Mutating a nanobody against Desulforamulus reducens orotate phosphoribosyltransferase

This site on orotate phosphoribosyltransferase from Desulforamulus reducens mixes greasy side chains with charged and polar ones across helices, strands and loops. A binder has to cover the nonpolar surface while compensating any polar group that it cuts off from water. Every structure and binding effect described here was computed, not measured.

Target sequence: MNREEIIDIFTKTGAMLSGHFRLTSGKHSNRYFQCAQVLQHPQYTQKLCQELANRFENQGVQTVIGPAMGGILVSYEVARSLGVRSLFTERENGKMSLRRSFSLQPGEKVLVVEDVITTGGSVAEVIEVVKSLGGEVVGVGVLVDRSNGKANLGVRTEALLTVSVETYDPDNCPLCDQGLPAVKPGSRQIT

Starting nanobody: QVQLVESGGGVVQTGDSLMLSCTVSGHIFGNALPGWFRQTPRKQREFVAAIMSGLGVTIYGNSVKGRFTVSRDNAKNMVYLRMNSLKPEDTAVYFCAVLQFVLRDKDSLKAEFYWGQGTQVTVSS

Here is the predicted structure of the unmutated complex.
């Protein structure tokens, strides 16, 4: 699967839009991103997760794990492609944990996955959960990296897409300078 | 590279209709926002219309809302602007434009504007 095919999936599902958007922060952006729009389609999820899994083939991965909620479907499909089991973590009283009587064996080789990383904080917490249970983190796989390379997770990290977050103050916005109206995603004012 | 070529401009009378066409060469990614802008010699470029990819939503400038319709034909790589009830104030050079994500670094998408050369529309009173 080449990058144009990956981009096409995100675009035709509405997960990635070009435009002029007003964010809740009040800043403007030339993109809007909602990865759940891809994940609702099992056929696209399977294709993307197979591509991600292929990047970790022959690494001895025994288990794939991702944080709820966004990581559950990615973990399942990546694990299916690798032929291994799939787990997920959840927050319990604000703390990332492995629940549901899931367990890891000491030295178990684990791939951590997520749909989107922004700062990488949730993934970093999953890494620490895996280490605390005696597991070995082989790497991290994500569908989209929105950190512009700023998420330093300390392990091999693979992203299908890296998307620079270009945000602007409303008084210094090149999209405003072009005259393109800013819209709020999901607004009734979109015509 | 994406290239945009406008056609269909001309001189018309107040109240007339006119259709502009834009031929897009090169790849159009499904993430593109194609649209139309216009400019007179004394004013900044004014947004006219756009059709948002993925949502099928059209956006219009206040001065043309209700009179102009933007559309696209993906099979022909064409973008259209139907202009009804034309006024002398609509006299301008009309530019086809596309905002789309492109790969500029090995793993990074960037959004870029692409512009056509423009086509003149003159509305006589």
């Amino acid at each position: 699967m080449n990058r144009e095919e990956i981009i096409d999936i995100f675009t035709k599902t509405g997960a990635m839009l070009s435009g002029h958007f007003r964010l809740t922060s009040g800043k403007h952006s030339n993109r809007y991103f909602q990865c759940a729009q891809v994940l609702q389609h099992p056929q696209y999820t399977q294709k993307l997760c197979q591509e991600l899994a292929n990047r970790f083939e022959n690494q001895g991965v025994q288990t794939v794990i991702g944080p709820a909620m966004g990581g559950i479907l990615v973990s399942y499909e990546v694990a299916r492609s690798l032929g291994v089991r799939s787990l997920f973590t959840e927050r319990e009283n604000g703390k990332m944990s492995l629940r549901r009587s899931f367990s890891l064996q000491p030295g178990e080789k684990v791939l951590v996955v997520e749909d989107v990383i922004t700062t990488g904080g949730s993934v970093a917490e999953v890494i620490e959960v895996v280490k605390s249970l005696g597991g070995e983190v082989v790497g991290v796989g994500v569908l989209v990296d929105r950190s512009n390379g700023k998420a330093n997770l300390g392990v091999r990290t693979e992203a299908l897409l890296t998307v620079s977050v270009e945000t602007y103050d409303p008084d210094n916005c090149p999209l405003c300078d072009q005259g393109l109206p800013a819209v709020k995603p999901g607004s009734r004012q979109i015509t | 590279q994406v290239q945009l070529v406008e056609s269909g401009g001309g001189v018309v009378q107040t109240g007339d209709s006119l259709m502009l066409s834009c031929t897009v060469s090169g790849h159009i990614f499904g993430n593109a926002l194609p649209g139309w802008f216009r400019q007179t010699p004394r004013k900044q470029r004014e947004f006219v219309a756009a059709i948002m990819s993925g949502l099928g939503v059209t956006i219009y400038g206040n001065s043309v809302k209700g009179r102009f319709t933007v559309s696209r034909d993906n099979a022909k790589n064409m973008v259209y602007l139907r202009m009804n009830s034309l006024k002398p104030e609509d006299t301008a050079v009309y530019f086809c434009a596309v905002l789309q994500f492109v790969l500029r670094d090995k793993d990074s998408l960037k959004a870029e504007f692409y512009w056509g050369q423009g086509t003149q529309v003159t509305v006589s009173s």

Numbering is sequential along each chain, with no antibody scheme. The starting nanobody, which could not be placed reliably on the target, was the first parent sequence. Each candidate was compared with the parent sequence of the moment, and all mutations were in the binder.

1. A111N, in CDR3, improved predicted binding and was kept. The binder now had a defined pose, with N111 hydrogen bonding to target N30 and Y168 and resting against N30 and L175. An amide can donate and accept hydrogen bonds, which probably gave the loop an anchor that alanine could not.

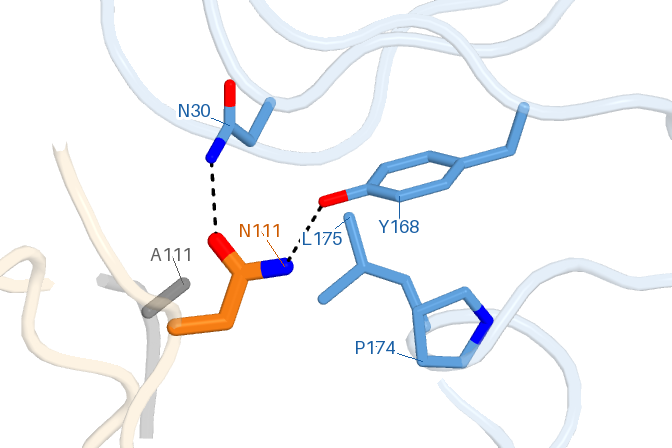
A111N near target N30, Y168 and L175, with the old binder laid onto the new pose (old side chain gray, new orange, target blue). Each close-up shows one of several predicted models, with close polar atoms joined by dashes; only those that persist from model to model count as bonds in the text.

2. F113S, in CDR3, sharply reduced predicted binding and was discarded. The phenylalanine had lain against target L175 and Q178, and with serine the pose became uncertain. The ring's broad nonpolar face apparently helped hold the binder in place.

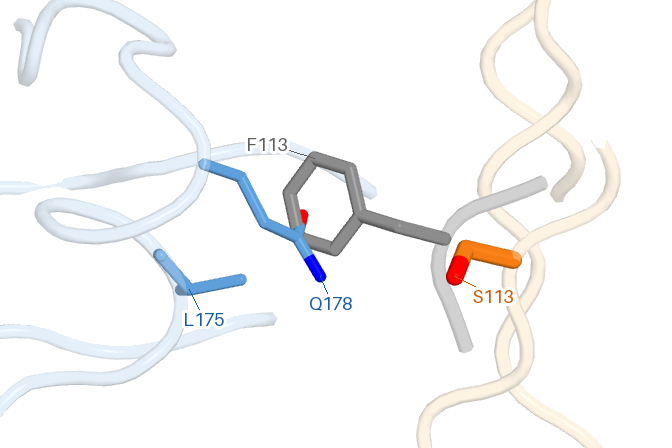
F113S with target L175 and Q178.

3. With N111P, predicted binding was reduced, so asparagine stayed. Proline, whose side chain cannot hydrogen bond, only grazed target N30. Binder L99 and F101 also lost contacts, and binder D107 lost its salt bridge to target R3, suggesting a disturbance along CDR3.

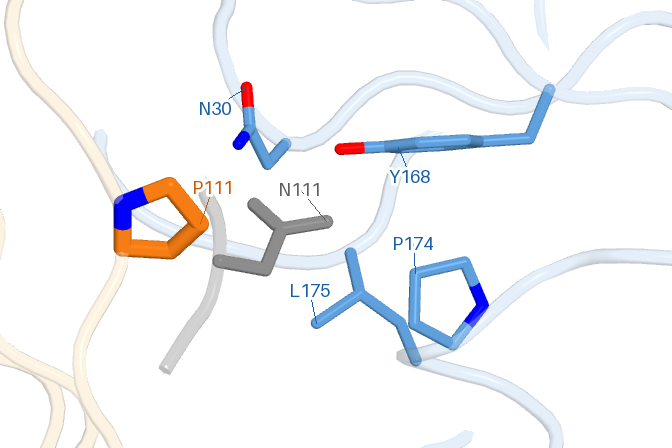
N111P with target N30, Y168 and L175.

4. I59N, in CDR2, reduced predicted binding and was dropped. Isoleucine had sat against target V183, whereas asparagine merely brushed it and nearby residues. A polar amide is probably a poor partner for valine. Binder N111 also lost its hydrogen bond to target Y168.

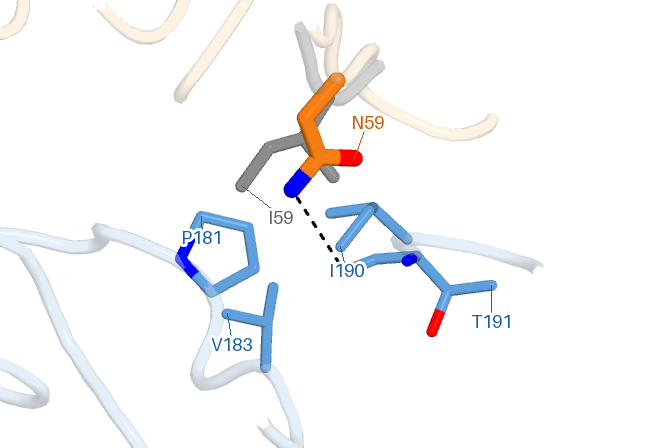
I59N with target P181, V183, I190 and T191.

5. Predicted binding was reduced by N111W, which was not kept. Tryptophan leaned on target N30, P174 and L175 but made neither of asparagine's hydrogen bonds. The pose shifted, trading some contacts for others. Added bulk did not appear to make up for the lost polar pairing.

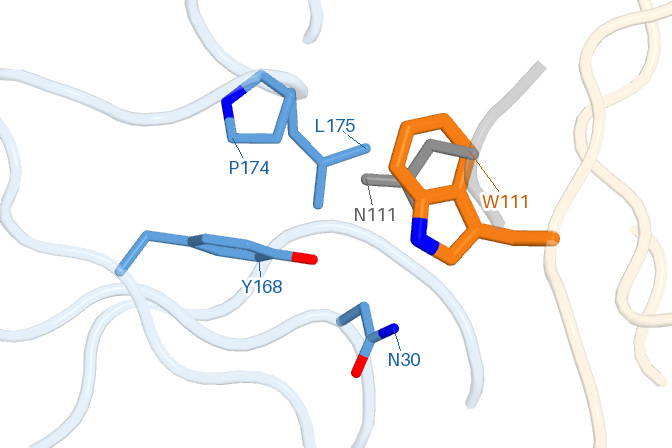
N111W with target N30, P174 and L175.

6. L99Y, in CDR3, improved predicted binding and joined the parent sequence. Leucine had contacted target L175, and tyrosine extended this to S18, G19 and N30, which binder F101 gave up as the pose shifted. Binder N31 and L55 gained contacts too, so the benefit may have come from both the larger ring and the new seating.

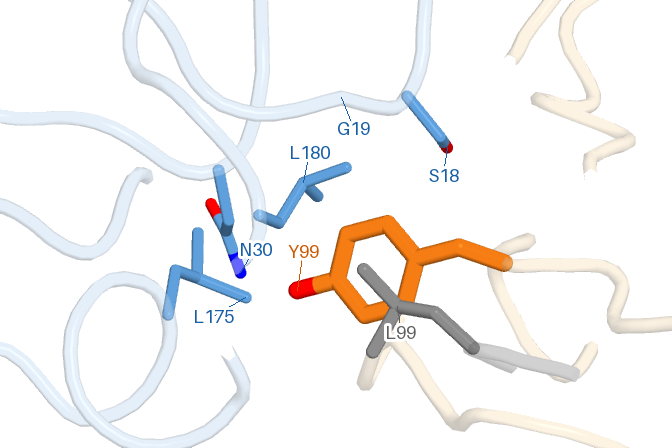
L99Y with target S18, G19, N30 and L175.

7. M52I, in CDR2, left predicted binding essentially unchanged and was not adopted. Methionine had touched target F21, while isoleucine touched V183 instead. One hydrophobic contact replaced another, and gains and losses elsewhere seemingly balanced.

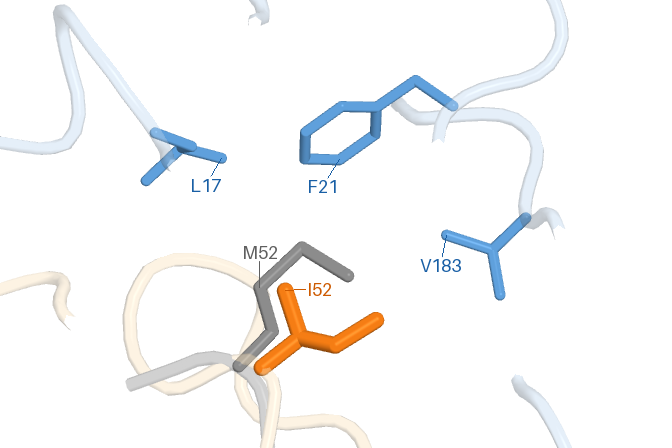
M52I with target L17, F21 and V183.

8. G30L, in CDR1, gave improved predicted binding and was carried forward. Glycine had skimmed target T11, and leucine lay just as lightly near K12, G14 and L17, so its own contacts explain little. Binder N31 gained contact with target G14, and binder L33 with G19, hinting that the loop had settled differently.

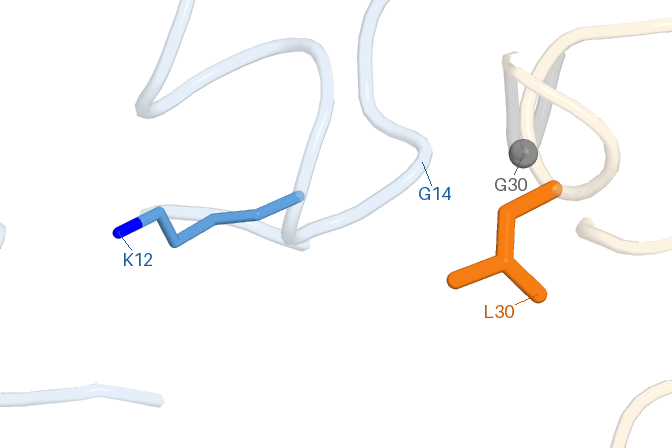
G30L near target K12 and G14, with the old binder laid onto the new pose.

9. After L30V, predicted binding was reduced, and leucine remained. The shorter valine had no consistent contact with the target. Binder N31 lost its packing with target G14 and M16, and binder L33 with G19. Side-chain length here may help position the neighbors.

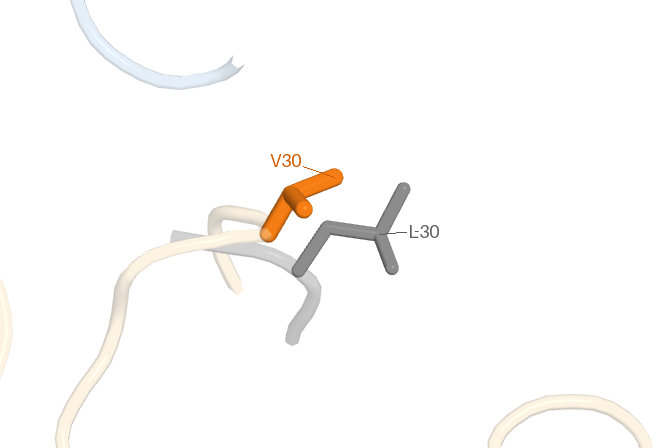
L30V, with the old binder laid onto the new pose and no target residue close enough to draw.

10. L33R, in CDR1, greatly reduced predicted binding and was rejected. Leucine had nestled against target G19 and L180, but with arginine no dependable pose emerged. A long, charged side chain was likely hard to accommodate on this nonpolar patch.

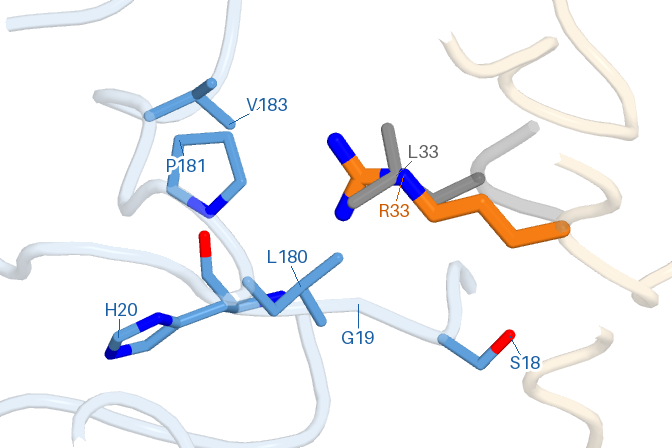
L33R with target G19, H20 and L180.

11. N31F+I59K+L109E+F113W reduced predicted binding, and none was kept. In CDR1, binder F31 lay along target K12, T13, G14 and L17 but lacked asparagine's hydrogen bonds to the target backbone. K59 retained contact with target P181 and V183. In CDR3, E109 formed salt bridges with target R3 and R31, giving up leucine's contacts with M16 and V163, while W113 hydrogen bonded to target Q178 and exchanged L175 for L180. The new polar pairs did not rescue the set, though no single mutation can be blamed.

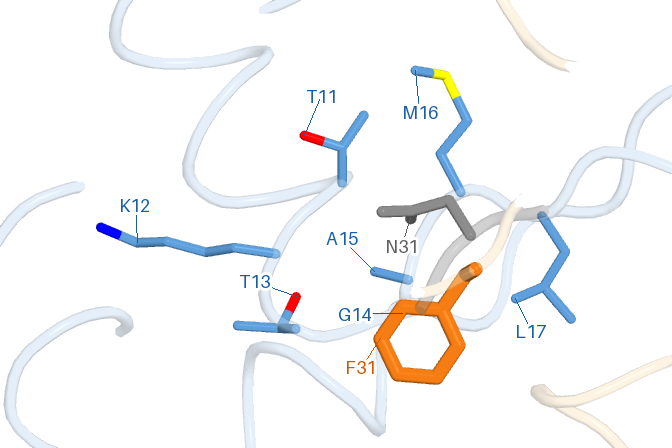
N31F with target T11, K12, T13, G14 and L17.

12. L30I+N31S+A32D+D107Q improved predicted binding, and all four entered the parent sequence. Binder I30 settled onto target T13 and G14, where leucine's contacts had been faint. S31 hydrogen bonded to the backbone of target T11 and S18. D32, like alanine, hardly met target S18, and Q107 kept a backbone hydrogen bond to target R3 while losing aspartate's salt bridge. Binder F29, G54 and L55 also gained contacts. A closer CDR1 fit is plausible, but this candidate could not apportion the credit.

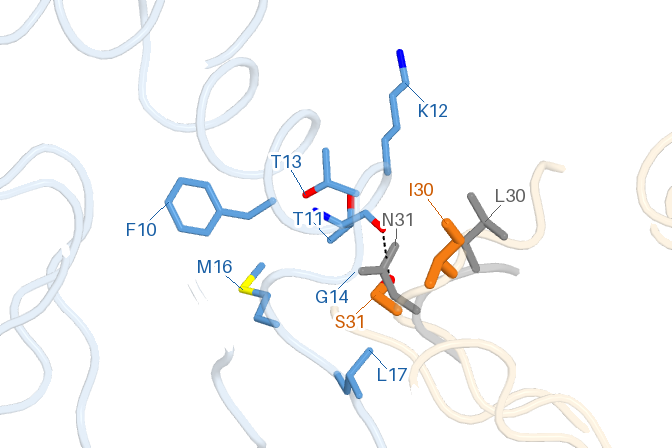
N31S+L30I with target T11, T13, G14 and L17.

13. Predicted binding was about the same with K106G, in CDR3, so lysine stayed. Both residues only skirted target R3, suggesting that this side chain contributed little.

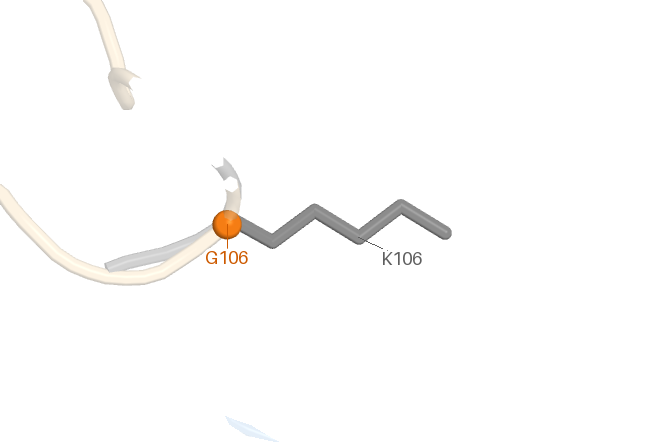
K106G, with no target residue close enough to draw.

14. I30R reduced predicted binding and was set aside. Arginine left target T13 and G14 for K12, itself positively charged. Hydrogen bonds from binder G54 to target Q34 and from binder Y99 to target N30 also disappeared. Length alone was evidently not enough, and nonpolar character probably mattered too.

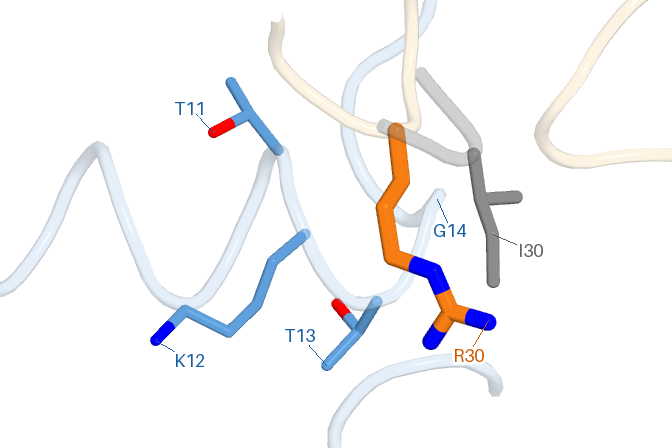
I30R with target K12, T13 and G14.

15. For L109V, in CDR3, predicted binding was reduced, and leucine was retained. Valine preserved the backbone hydrogen bond to target R31 but no longer reached I7 and M16. It was presumably too short for that hydrophobic surface.

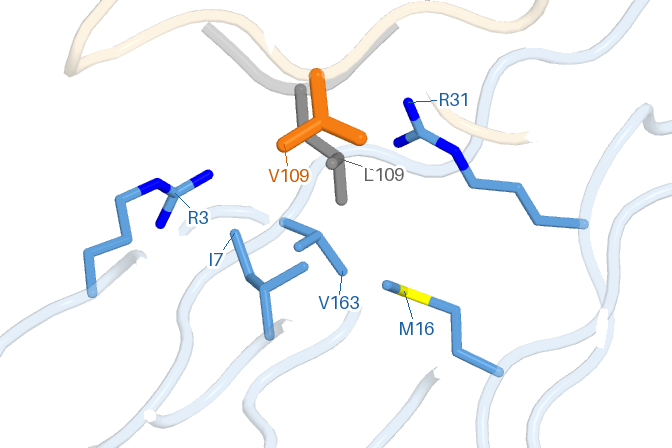
L109V with target I7, M16 and R31.

16. L55F, in CDR2, made no appreciable difference to predicted binding and was not taken up. Phenylalanine kept leucine's contacts with target L17, F21, Y32 and P185 and added V183. Binder G54 lost its backbone hydrogen bond to target Q34, perhaps offsetting the gain.

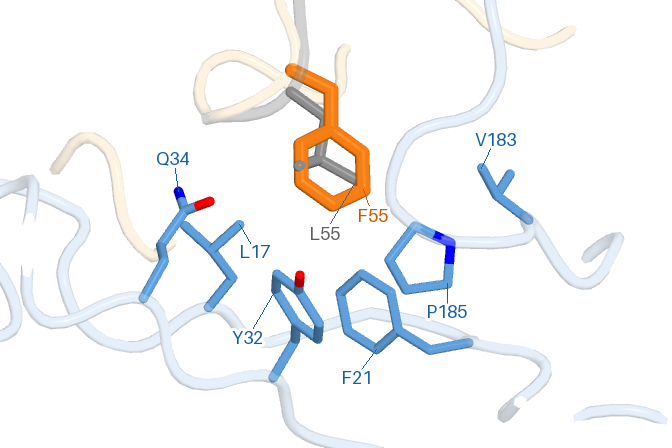
L55F with target L17, F21, Y32, V183 and P185.

17. S31N, a return to the starting residue, reduced predicted binding, so serine stayed. Asparagine kept the backbone pairing with target S18 but hydrogen bonded to M16 instead of T11. Binder F29 lost target K12, and binder I30 lost T13 and G14. This isolated a benefit of serine in this background, probably because its small size let CDR1 sit closer.

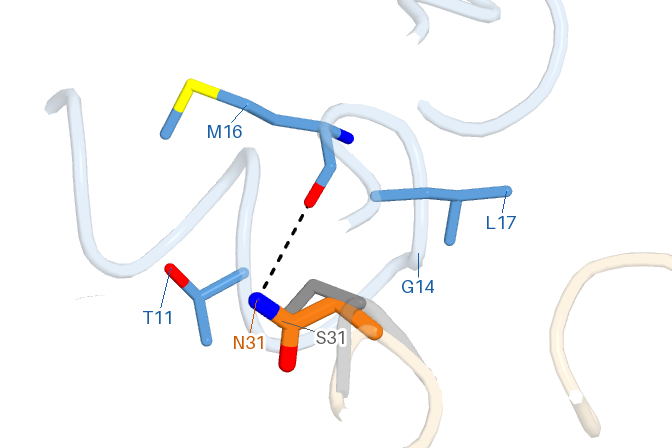
S31N with target T11, M16 and L17.

18. N111R strongly reduced predicted binding and was discarded. By this stage, asparagine hydrogen bonded to target S18, R31 and the N30 backbone. Arginine still bonded to N30 but lost the other hydrogen bonds and brought its positive charge close to target R31. Repulsion and extra bulk were likely causes.

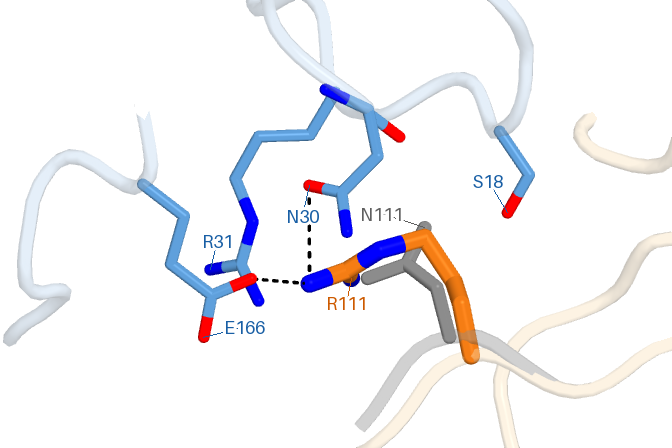
N111R with target S18, N30 and R31.

The best design was candidate 12, carrying G30I+N31S+A32D+L99Y+D107Q+A111N relative to the start. Its predicted binding was greatly improved, and its interface was modelled with confidence.

Final nanobody: QVQLVESGGGVVQTGDSLMLSCTVSGHIFISDLPGWFRQTPRKQREFVAAIMSGLGVTIYGNSVKGRFTVSRDNAKNMVYLRMNSLKPEDTAVYFCAVYQFVLRDKQSLKNEFYWGQGTQVTVSS

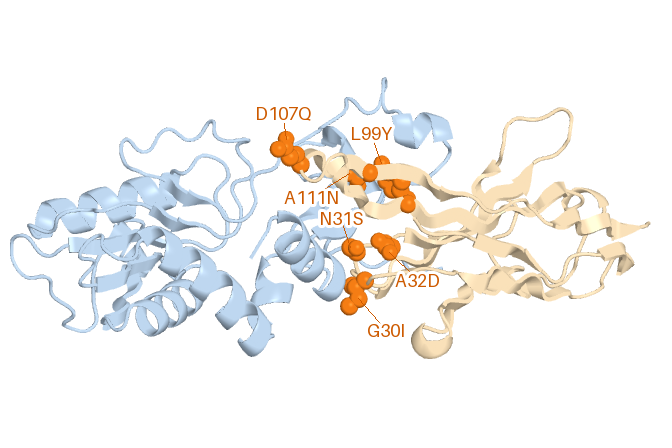
The final complex, with the target pale blue, the binder pale orange and side chains that differ from the start as orange spheres.

For this target, the predictions favored a polar anchor surrounded by well-fitted hydrophobic side chains. In the binder's CDR3, that meant a compact, neutral amide at 111 for target S18, N30 and R31, tyrosine at 99 spanning S18 to L175, leucine at 109 reaching I7 and M16, and a ring at 113 against Q178. F101 and L103 added further packing. In CDR1, they favored a nonpolar residue larger than valine at 30, serine at 31 against the target backbone, and leucine at 33 on target L180. CDR2 supplied hydrophobic residues at 52, 55 and 59 for the surface around target F21 and V183, with some latitude at 52 and 55.

The predictions argued against arginine at binder positions 30, 33 and 111, proline or tryptophan at 111, valine at 30 or 109, asparagine at 31 in the final loop, and small polar replacements for I59 or F113.